# Nitroreductase minibinder: what each substitution did

A lone cysteine sits in the middle of this site, on a target helix, flanked by valines and an asparagine, with an arginine further along the same helix. A binder here has to meet a greasy patch and a charged rim at once.

The target is nitroreductase from *Clostridium*; the sequence shown may be one domain of it. The binder is a 63-residue minibinder with two main helices. No laboratory measurements were used: structures and binding effects alike are computational predictions.

Target sequence: MNICAEEYKELKRKTEKKLREYPYYLISLENPGLKGSTRYDEVSTKTNSFNSTVENSVIDADYMKSMVNVINCVLDRLDSCSKRIIETAYFRDDILKEDVQAELMIDKNRYYRLKKKSLEKFMIVFR

Starting design: DDDDDDSISKSLYIKLYNLQEELYKAIKLYKEKGISSDEFIEIIKELIDKMLDVADKLEELDD

The two are predicted to dock like this:
Amino acid sequence: MNICAEEYKELKRKTEKKLREYPYYLISLENPGLKGSTRYDEVSTKTNSFNSTVENSVIDADYMKSMVNVINCVLDRLDSCSKRIIETAYFRDDILKEDVQAELMIDKNRYYRLKKKSLEKFMIVFR
Amino acid sequence: DDDDDDSISKSLYIKLYNLQEELYKAIKLYKEKGISSDEFIEIIKELIDKMLDVADKLEELDD
């Protein structure tokens, strides 16, 4: 990726945010009657000042579907180890990275190398 | 020659930029109901495959 360090950092932050939002997109699409209230019960939370695209209480189902499909397309391009790393790092919060490393039989350096390469594929797509 | 590598790299970055624009256009058409879900999935799968292929080529040039 040929961009300056500050642009890289910001794109990485935005990309990681979208990946962490992916399970919420899935839940919201499966439970359309609950998505406005299930997120955090009220819009008076600390996220109120930041949620410019989603703060209107009407989460655009077409936006969420588009993001799910984009993320799924990139996931399908990853090998199984890389996919597992992304799933455990971003879609879940109950699995330690050390346990993933043992499961996949890889060391710490390879784990972070695969994670970085995989994240960069998402970053290219989310520009 | 070094000029050839720079020219190839520049053309790949331009291609990547154009593919990114096409992806955003497809998302917009889908949100505006201009294409079906099935059409959308087919279009973005092709675009994302091409984008990642270009990215792989750029990575090879940097190595």

The cysteine is C73. In the starting model, the binder's helix 2 lay along it: I44 packed on the target's N69, V70 and C73, and I48 on V70, C73 and V125. Beyond them, the binder's D49, D53 and D56 formed salt bridges with the target's R77, D56 also reached K121, and E59 paired with K117. Binder helix 1 covered the other side, with L16 on I124, Q20 near I124 and R127, and Y30 on D62 and K65.

## 1. Y30K, K31M and I44K

Y30 and K31 sit near the end of helix 1. Y30 packed on the target's D62 and K65, while K31 made only light contact with D60, D62 and Y63. I44, in helix 2, packed on N69, V70 and C73. Together the three substitutions were predicted to impair binding severely, so the starting design remained the best design so far. The model gave no reliable placement for the new side chains. A likely contributor is the charge that K44 would bring to a largely hydrophobic patch, though the trio cannot be separated.

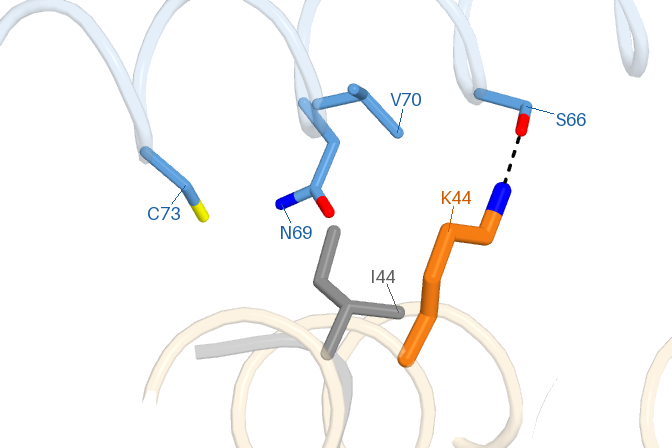
I44K near the target's S66, N69, V70 and C73, with the old side chain in gray, the new one in orange and the target's residues in blue. In every panel, a dashed line is a polar contact in that particular model; the text goes by what most predictions agree on, which may be fewer bonds.

## 2. L16K, E21D and Y30H

All three positions are in helix 1. L16 packed on the target's I124, E21 had no lasting contact, and Y30 lay against D62 and K65. Binding was predicted to be strongly impaired by the set, and the starting design was kept. No dependable pose came back, so the new contacts are unknown. Lysine's charge would suit hydrophobic I124 poorly, which may be part of the reason.

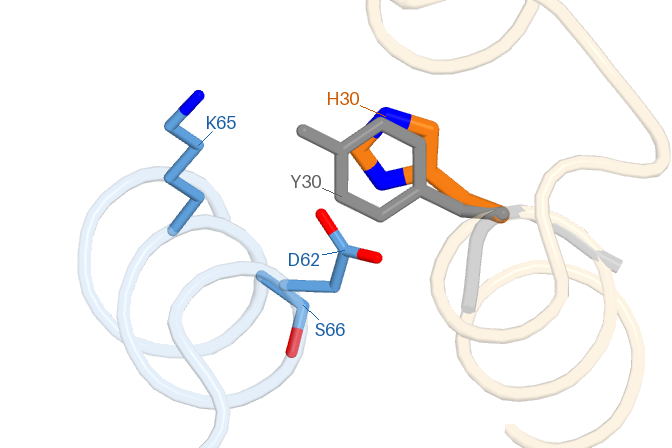
Y30H near the target's D62, K65 and S66, with the variant laid onto the earlier design's pose.

## 3. Q20Y, E21D and D49M

Q20, in helix 1, used its side chain to hydrogen-bond to the backbone of the target's I124, and it also packed on R127. E21 next to it touched nothing steadily. D49, in helix 2, held R77 by a salt bridge and by a hydrogen bond from its own backbone. The prediction was a large loss of binding, leaving the starting design in place. The variant's pose was too uncertain to read. Methionine has no charge to offer R77, a plausible cost, but Q20Y may have mattered as well.

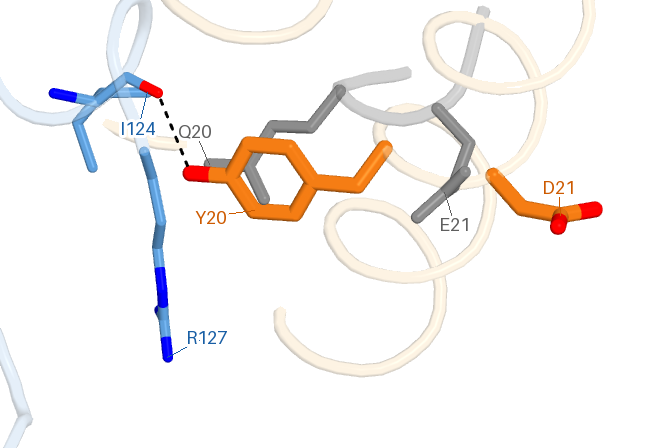
Q20Y and E21D near the target's I124 and R127.

## 4. Y24I and I44L

Y24, in helix 1, had no steady contact with the target. I44 was in its original place against N69, V70 and C73. This pair, too, was predicted to impair binding greatly, and the starting design stood. This time the pose was readable: I24 still touched nothing steadily, and L44 kept N69 and V70 but lost C73. Y13, at a distance, also lost its packing on N2. Leucine is as hydrophobic as isoleucine and the same size, so the difference in side-chain shape may be what cost the cysteine contact.

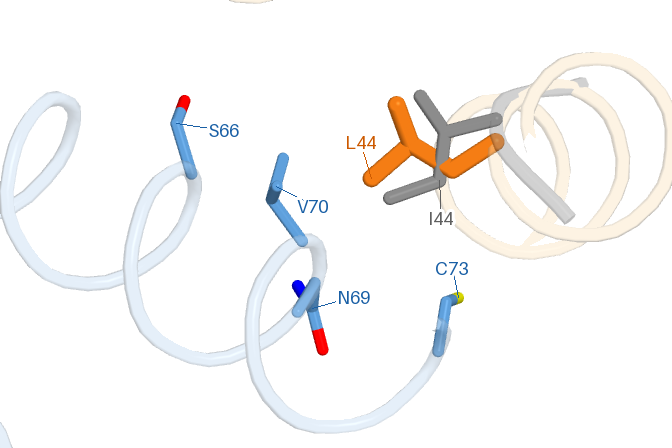
I44L near the target's S66, N69, V70 and C73.

## 5. E21K, L23V and D53R

E21 made no steady contact, and L23, also in helix 1, only brushed the target's V125. D53, in helix 2, formed a salt bridge with R77. The three substitutions together were expected to weaken binding by a wide margin, so nothing was carried forward. Their contacts could not be modelled with confidence. D53R would replace an attractive charge with one that repels R77, the most obvious suspect, but not an isolated one.

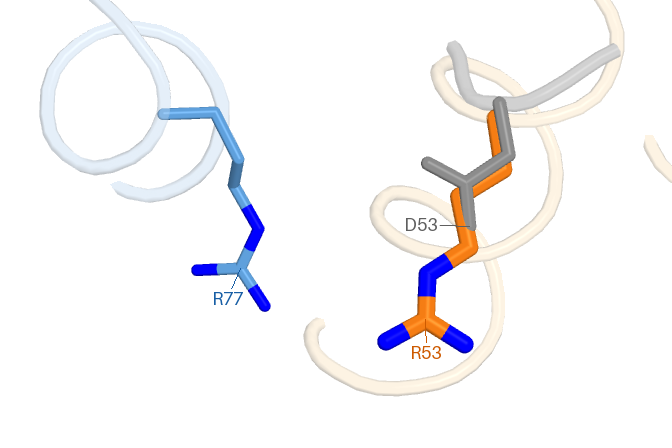
D53R near the target's R77.

## 6. I41Y, D53Q and E59D

All three positions are in helix 2. I41 packed on the target's N69, D53 paired with R77, and E59 with K117. Binding was predicted to be impaired, plainly but less drastically than in the steps above, and the starting design stayed the best so far. Y41 packed on N69 and also on C73, F40 gained N69, and I48 gained V74. Against that, Q53 had no steady contact, D59 only grazed K117, D49 lost its backbone hydrogen bond to R77, D56 lost its salt bridge there, and Q20 came away from R127. The weakened charge pairing probably outweighed the added packing.

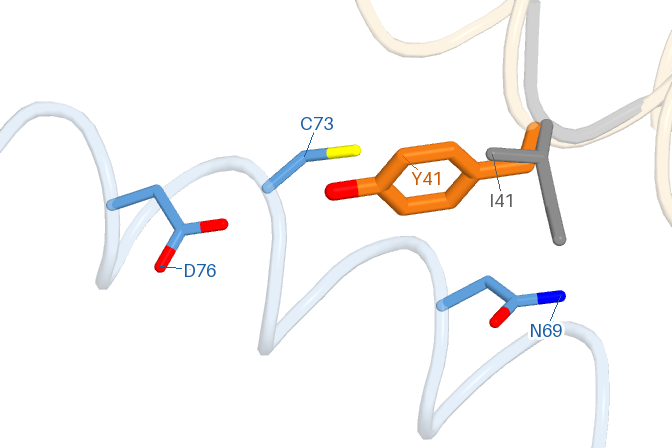
I41Y near the target's N69, C73 and D76.

## 7. F40H

F40 opens the contact surface of helix 2, where its ring packed on the target's S66. Changed alone, it was predicted to impair binding, and F40 was retained. H40 made only light contact with S66. Histidine is smaller and more polar than phenylalanine, which probably made it a weaker packing partner here.

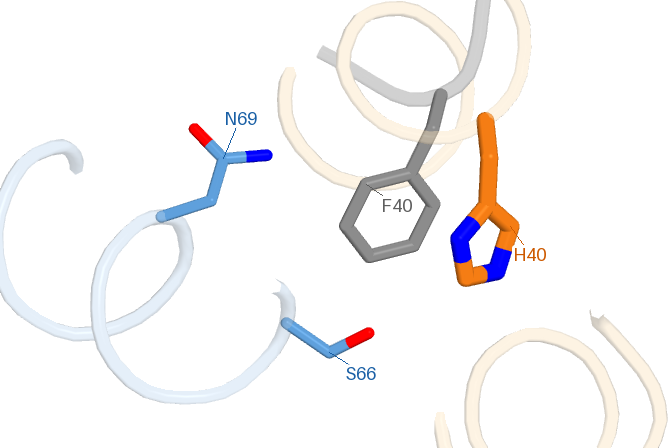
F40H near the target's S66 and N69.

## 8. M51F and E59W

M51, in helix 2, packed on the target's I124 and V125. E59, near the end of that helix, formed a salt bridge with K117. A severe loss of binding was predicted for the pair, and the starting design was kept. Neither new side chain could be placed reliably. Tryptophan cannot supply the negative charge that K117 had faced, a likely cost, though the larger ring at 51 may have contributed.

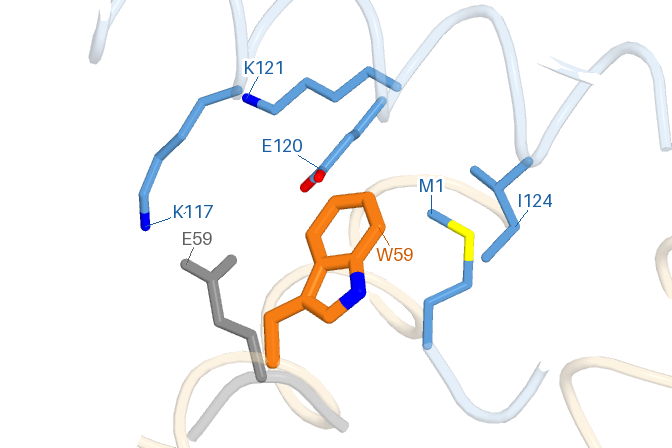
E59W near the target's M1, K117, E120, K121 and I124.

## 9. E21Y

E21 lies in helix 1 and had no steady target contact. On its own, this substitution was predicted to leave binding about where it was, and E21 was kept. Y21 found no lasting partner either, which fits the flat result: the position seems to sit outside the working interface.

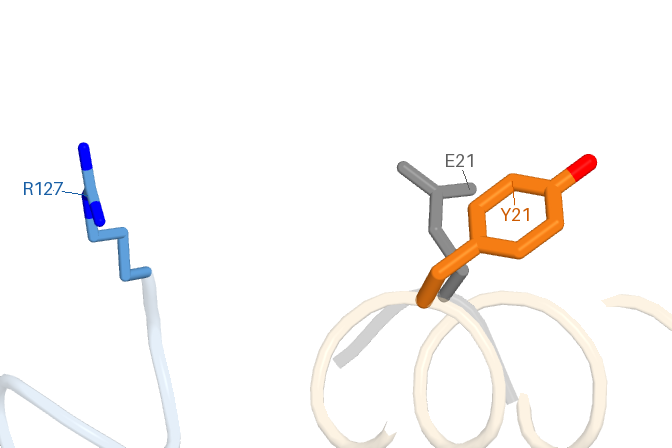
E21Y near the target's R127.

## 10. Q20D and I48V

Q20 hydrogen-bonded through its side chain to the backbone of the target's I124 and packed on R127. I48, in helix 2, packed on V70, C73 and V125. Together these substitutions were predicted to impair binding badly, and neither was carried forward. D20 kept R127 but lost the hydrogen bond, while V48 kept C73 and V125 but lost V70. Y13 also lost N2, and M51 lost V125. Valine is one carbon shorter than isoleucine, which may explain the missing V70 contact, but the share of each substitution is unknown.

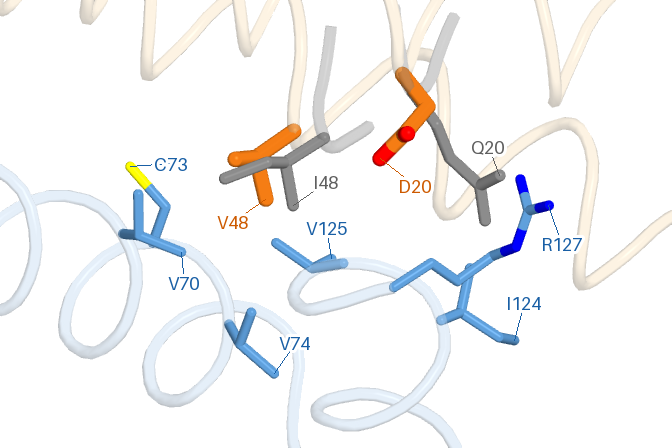
I48V and Q20D near the target's V70, C73, V74, I124, V125 and R127.

## 11. Y30H

Here Y30, packed on the target's D62 and K65, was the only residue changed. Binding was predicted to be impaired, and Y30 stayed. H30 gave up both packing contacts for a hydrogen bond to S66. That polar contact apparently did not repay the lost packing.

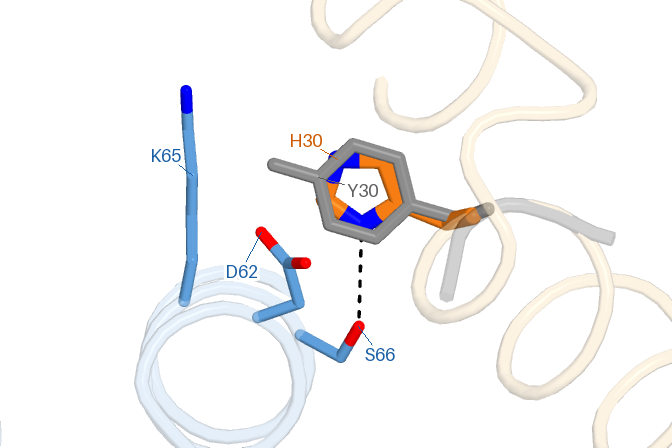
Y30H near the target's D62, K65 and S66.

## 12. I44M

I44 still packed on the target's N69, V70 and C73 and was again the site of change, this time by itself. The prediction was a large impairment, so I44 was kept. M44 held N69 and V70 but not C73, the same loss seen with leucine. Methionine is hydrophobic too, so greasiness alone does not seem to be enough; contact with the cysteine appears to matter.

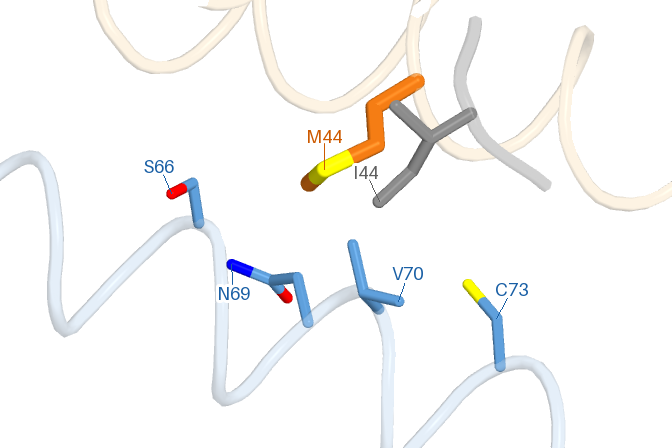
I44M near the target's S66, N69, V70 and C73.

## 13. Y30F

Y30 packed on the target's D62 and K65; this substitution removes only the hydroxyl and keeps the ring. It was predicted to improve binding, and F30 entered the best design so far. F30 kept D62 and K65 and added S66. The less polar ring probably packs better here, in line with the poorer showing of histidine.

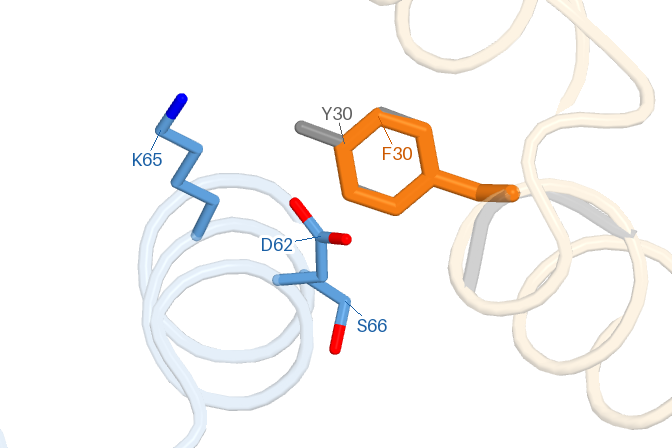
Y30F near the target's D62, K65 and S66.

## 14. Y24G and M51L

In the updated model, Y24 had a role: its side chain hydrogen-bonded to the backbone of the target's F126 and R127, and it packed on R127. M51 packed on I124 and V125. The pair was predicted to make almost no difference, and the design with F30 was kept. G24 made no steady contact, and L51 only skimmed I124. The contacts do not explain why so much could be lost at so little predicted cost.

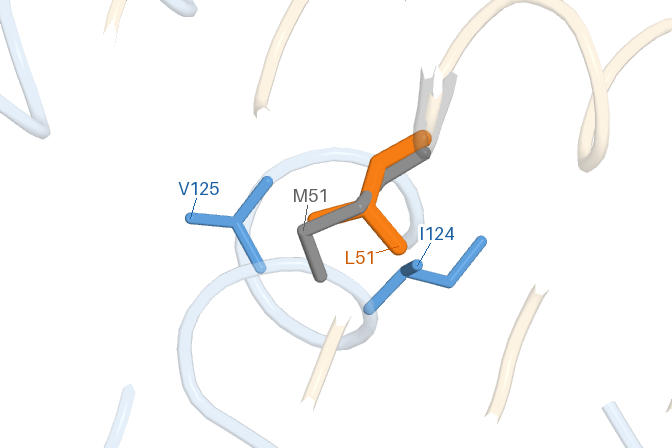
M51L near the target's I124 and V125.

## 15. I27D, I48V and D49G

I27, in helix 1, lightly touched the target's S66, M67 and V70. I48 packed on V70, C73 and V125, and D49 held R77 by a salt bridge and a backbone hydrogen bond. Binding was predicted to suffer heavily, and the F30 design remained the best so far. D27 hydrogen-bonded to S66, V48 again lost V70, and G49 barely met R77. Glycine has no charged side chain to pair with R77, a probable part of the loss, though the three effects are mixed.

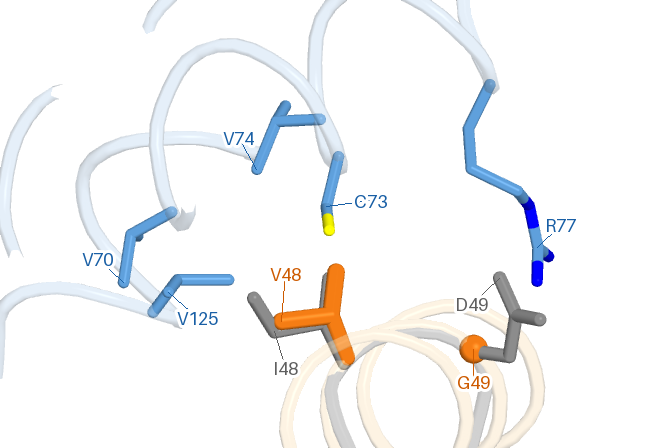
I48V and D49G near the target's V70, C73, V74, R77 and V125.

## 16. Y13R and M51I

Y13, early in helix 1, lightly touched the target's M1 and N2. M51 packed on I124 and V125. The two together were predicted to improve binding, and R13 and I51 joined F30 in the best design so far. Yet R13 made only slight contact with N2, and I51 touched I124 and V125 more lightly than methionine had. The contacts give no clear reason for the gain, nor do they show which substitution brought it.

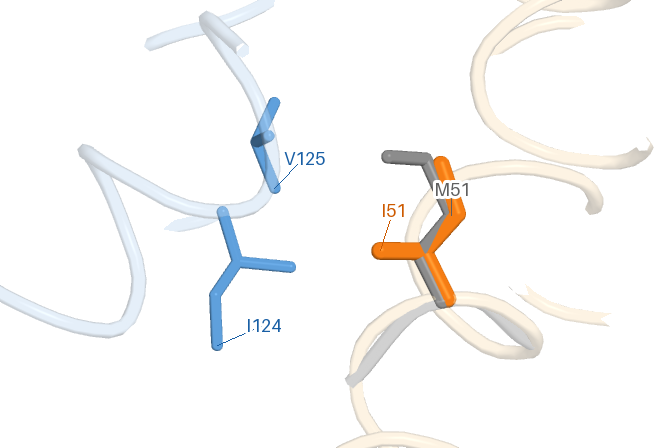
M51I near the target's I124 and V125.

## 17. R13L, K33E and I48V

R13 made light contact with the target's N2. K33, in the loop between the helices, formed a salt bridge with D62, and I48 packed on V70, C73 and V125. The trio was predicted to impair binding severely, so R13, K33 and I48 were all retained. L13 still brushed N2, E33 had no steady contact, and V48 lost V70 once more. I27 gained S66 and K45 gained C73, but F30 lost S66 and I44 lost C73. A negative charge at 33 would repel D62, which probably hurt, alongside whatever the other two did.

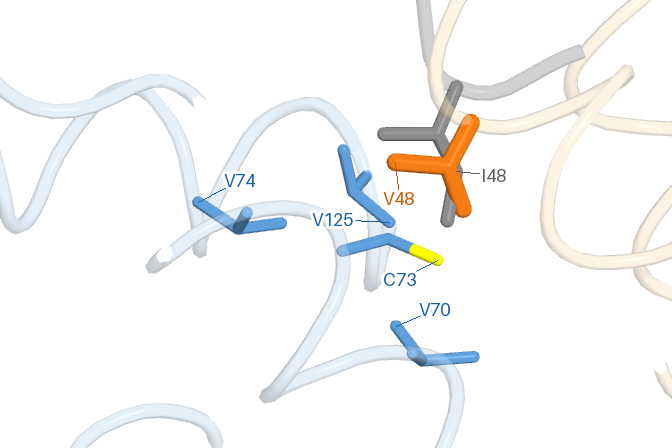
I48V near the target's V70, C73, V74 and V125.

## 18. S9I, Y24K and K31L

All three positions are in helix 1. S9 had no steady contact, and neither did Y24 in the current model, while K31 packed on the target's D62 and Y63. Together they were predicted to improve binding, and I9, K24 and L31 were carried forward. I9 still touched nothing steadily, L31 packed on the same two residues as before, and the side chain of K24 hydrogen-bonded to the backbone of R127. That new bond may have helped, but the gain belongs to the set.

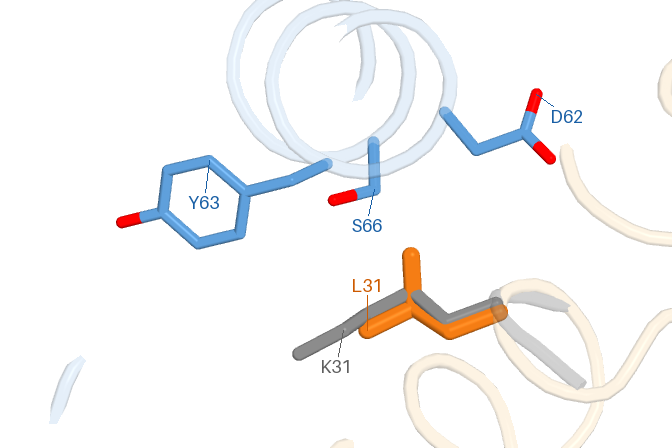
K31L near the target's D62, Y63 and S66, with the old binder laid onto the new pose.

## 19. I41L

I41, in helix 2, packed on the target's N69. Leucine in its place was predicted to leave binding essentially unchanged, and I41 was kept. L41 packed on N69 as well, as might be expected from two hydrophobic side chains of equal size.

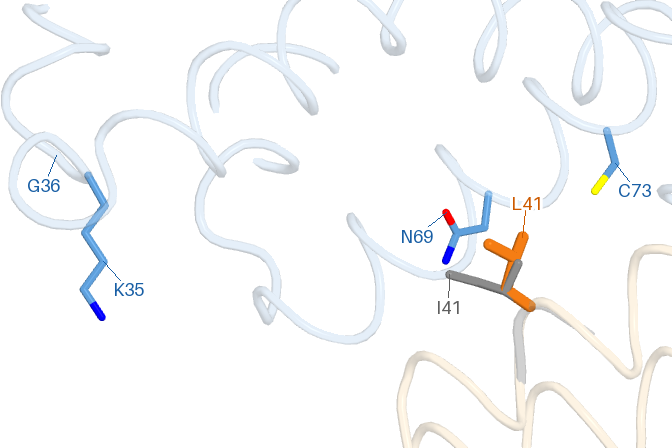
I41L near the target's K35, G36, N69 and C73.

## The best design

The overall best was the design from step 18, which carries S9I, Y13R, Y24K, Y30F, K31L and M51I. It was predicted to bind far better than the starting design, with a confidently modelled interface.

Final design: DDDDDDSIIKSLRIKLYNLQEELKKAIKLFLEKGISSDEFIEIIKELIDKILDVADKLEELDD

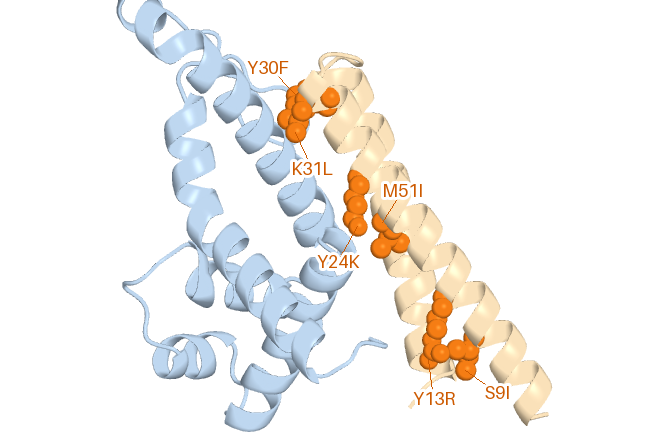
The whole final complex, with the target in pale blue, the binder in pale orange and the side chains that differ from the start as orange spheres.

## What this target wants from a binder

The predictions favor isoleucine at binder position 44, against the target's N69, V70 and C73. Leucine and methionine both lost the cysteine, and methionine did badly on its own. Isoleucine also looks preferable at 48: valine lost V70 each time, though always alongside other substitutions. Position 41 tolerated isoleucine or leucine.

At the other end of the site, the predictions favor phenylalanine at 30, over D62, K65 and S66, and at 40, over S66. Histidine was worse at both when tested alone.

Around the rim, charge should be matched. Acidic residues at 49, 53 and 56 suit R77, with 56 also reaching K121; an acidic residue at 59 suits K117, and a lysine at 33 suits D62. Substitutions at 33, 49, 53 and 59 came only in losing groups, so their individual costs are unproven, and 56 was never varied.

Glutamine at 20, bonded to the backbone of I124, is worth keeping on similar, shared evidence. Position 21 looks free to vary. The gains that came with R13 and I51, and later with I9, K24 and L31, are best treated as group effects. Above all, the predictions advise against charge in the patch around C73, like-charged residues facing R77 or D62, and polar replacements for the rings at 30 and 40.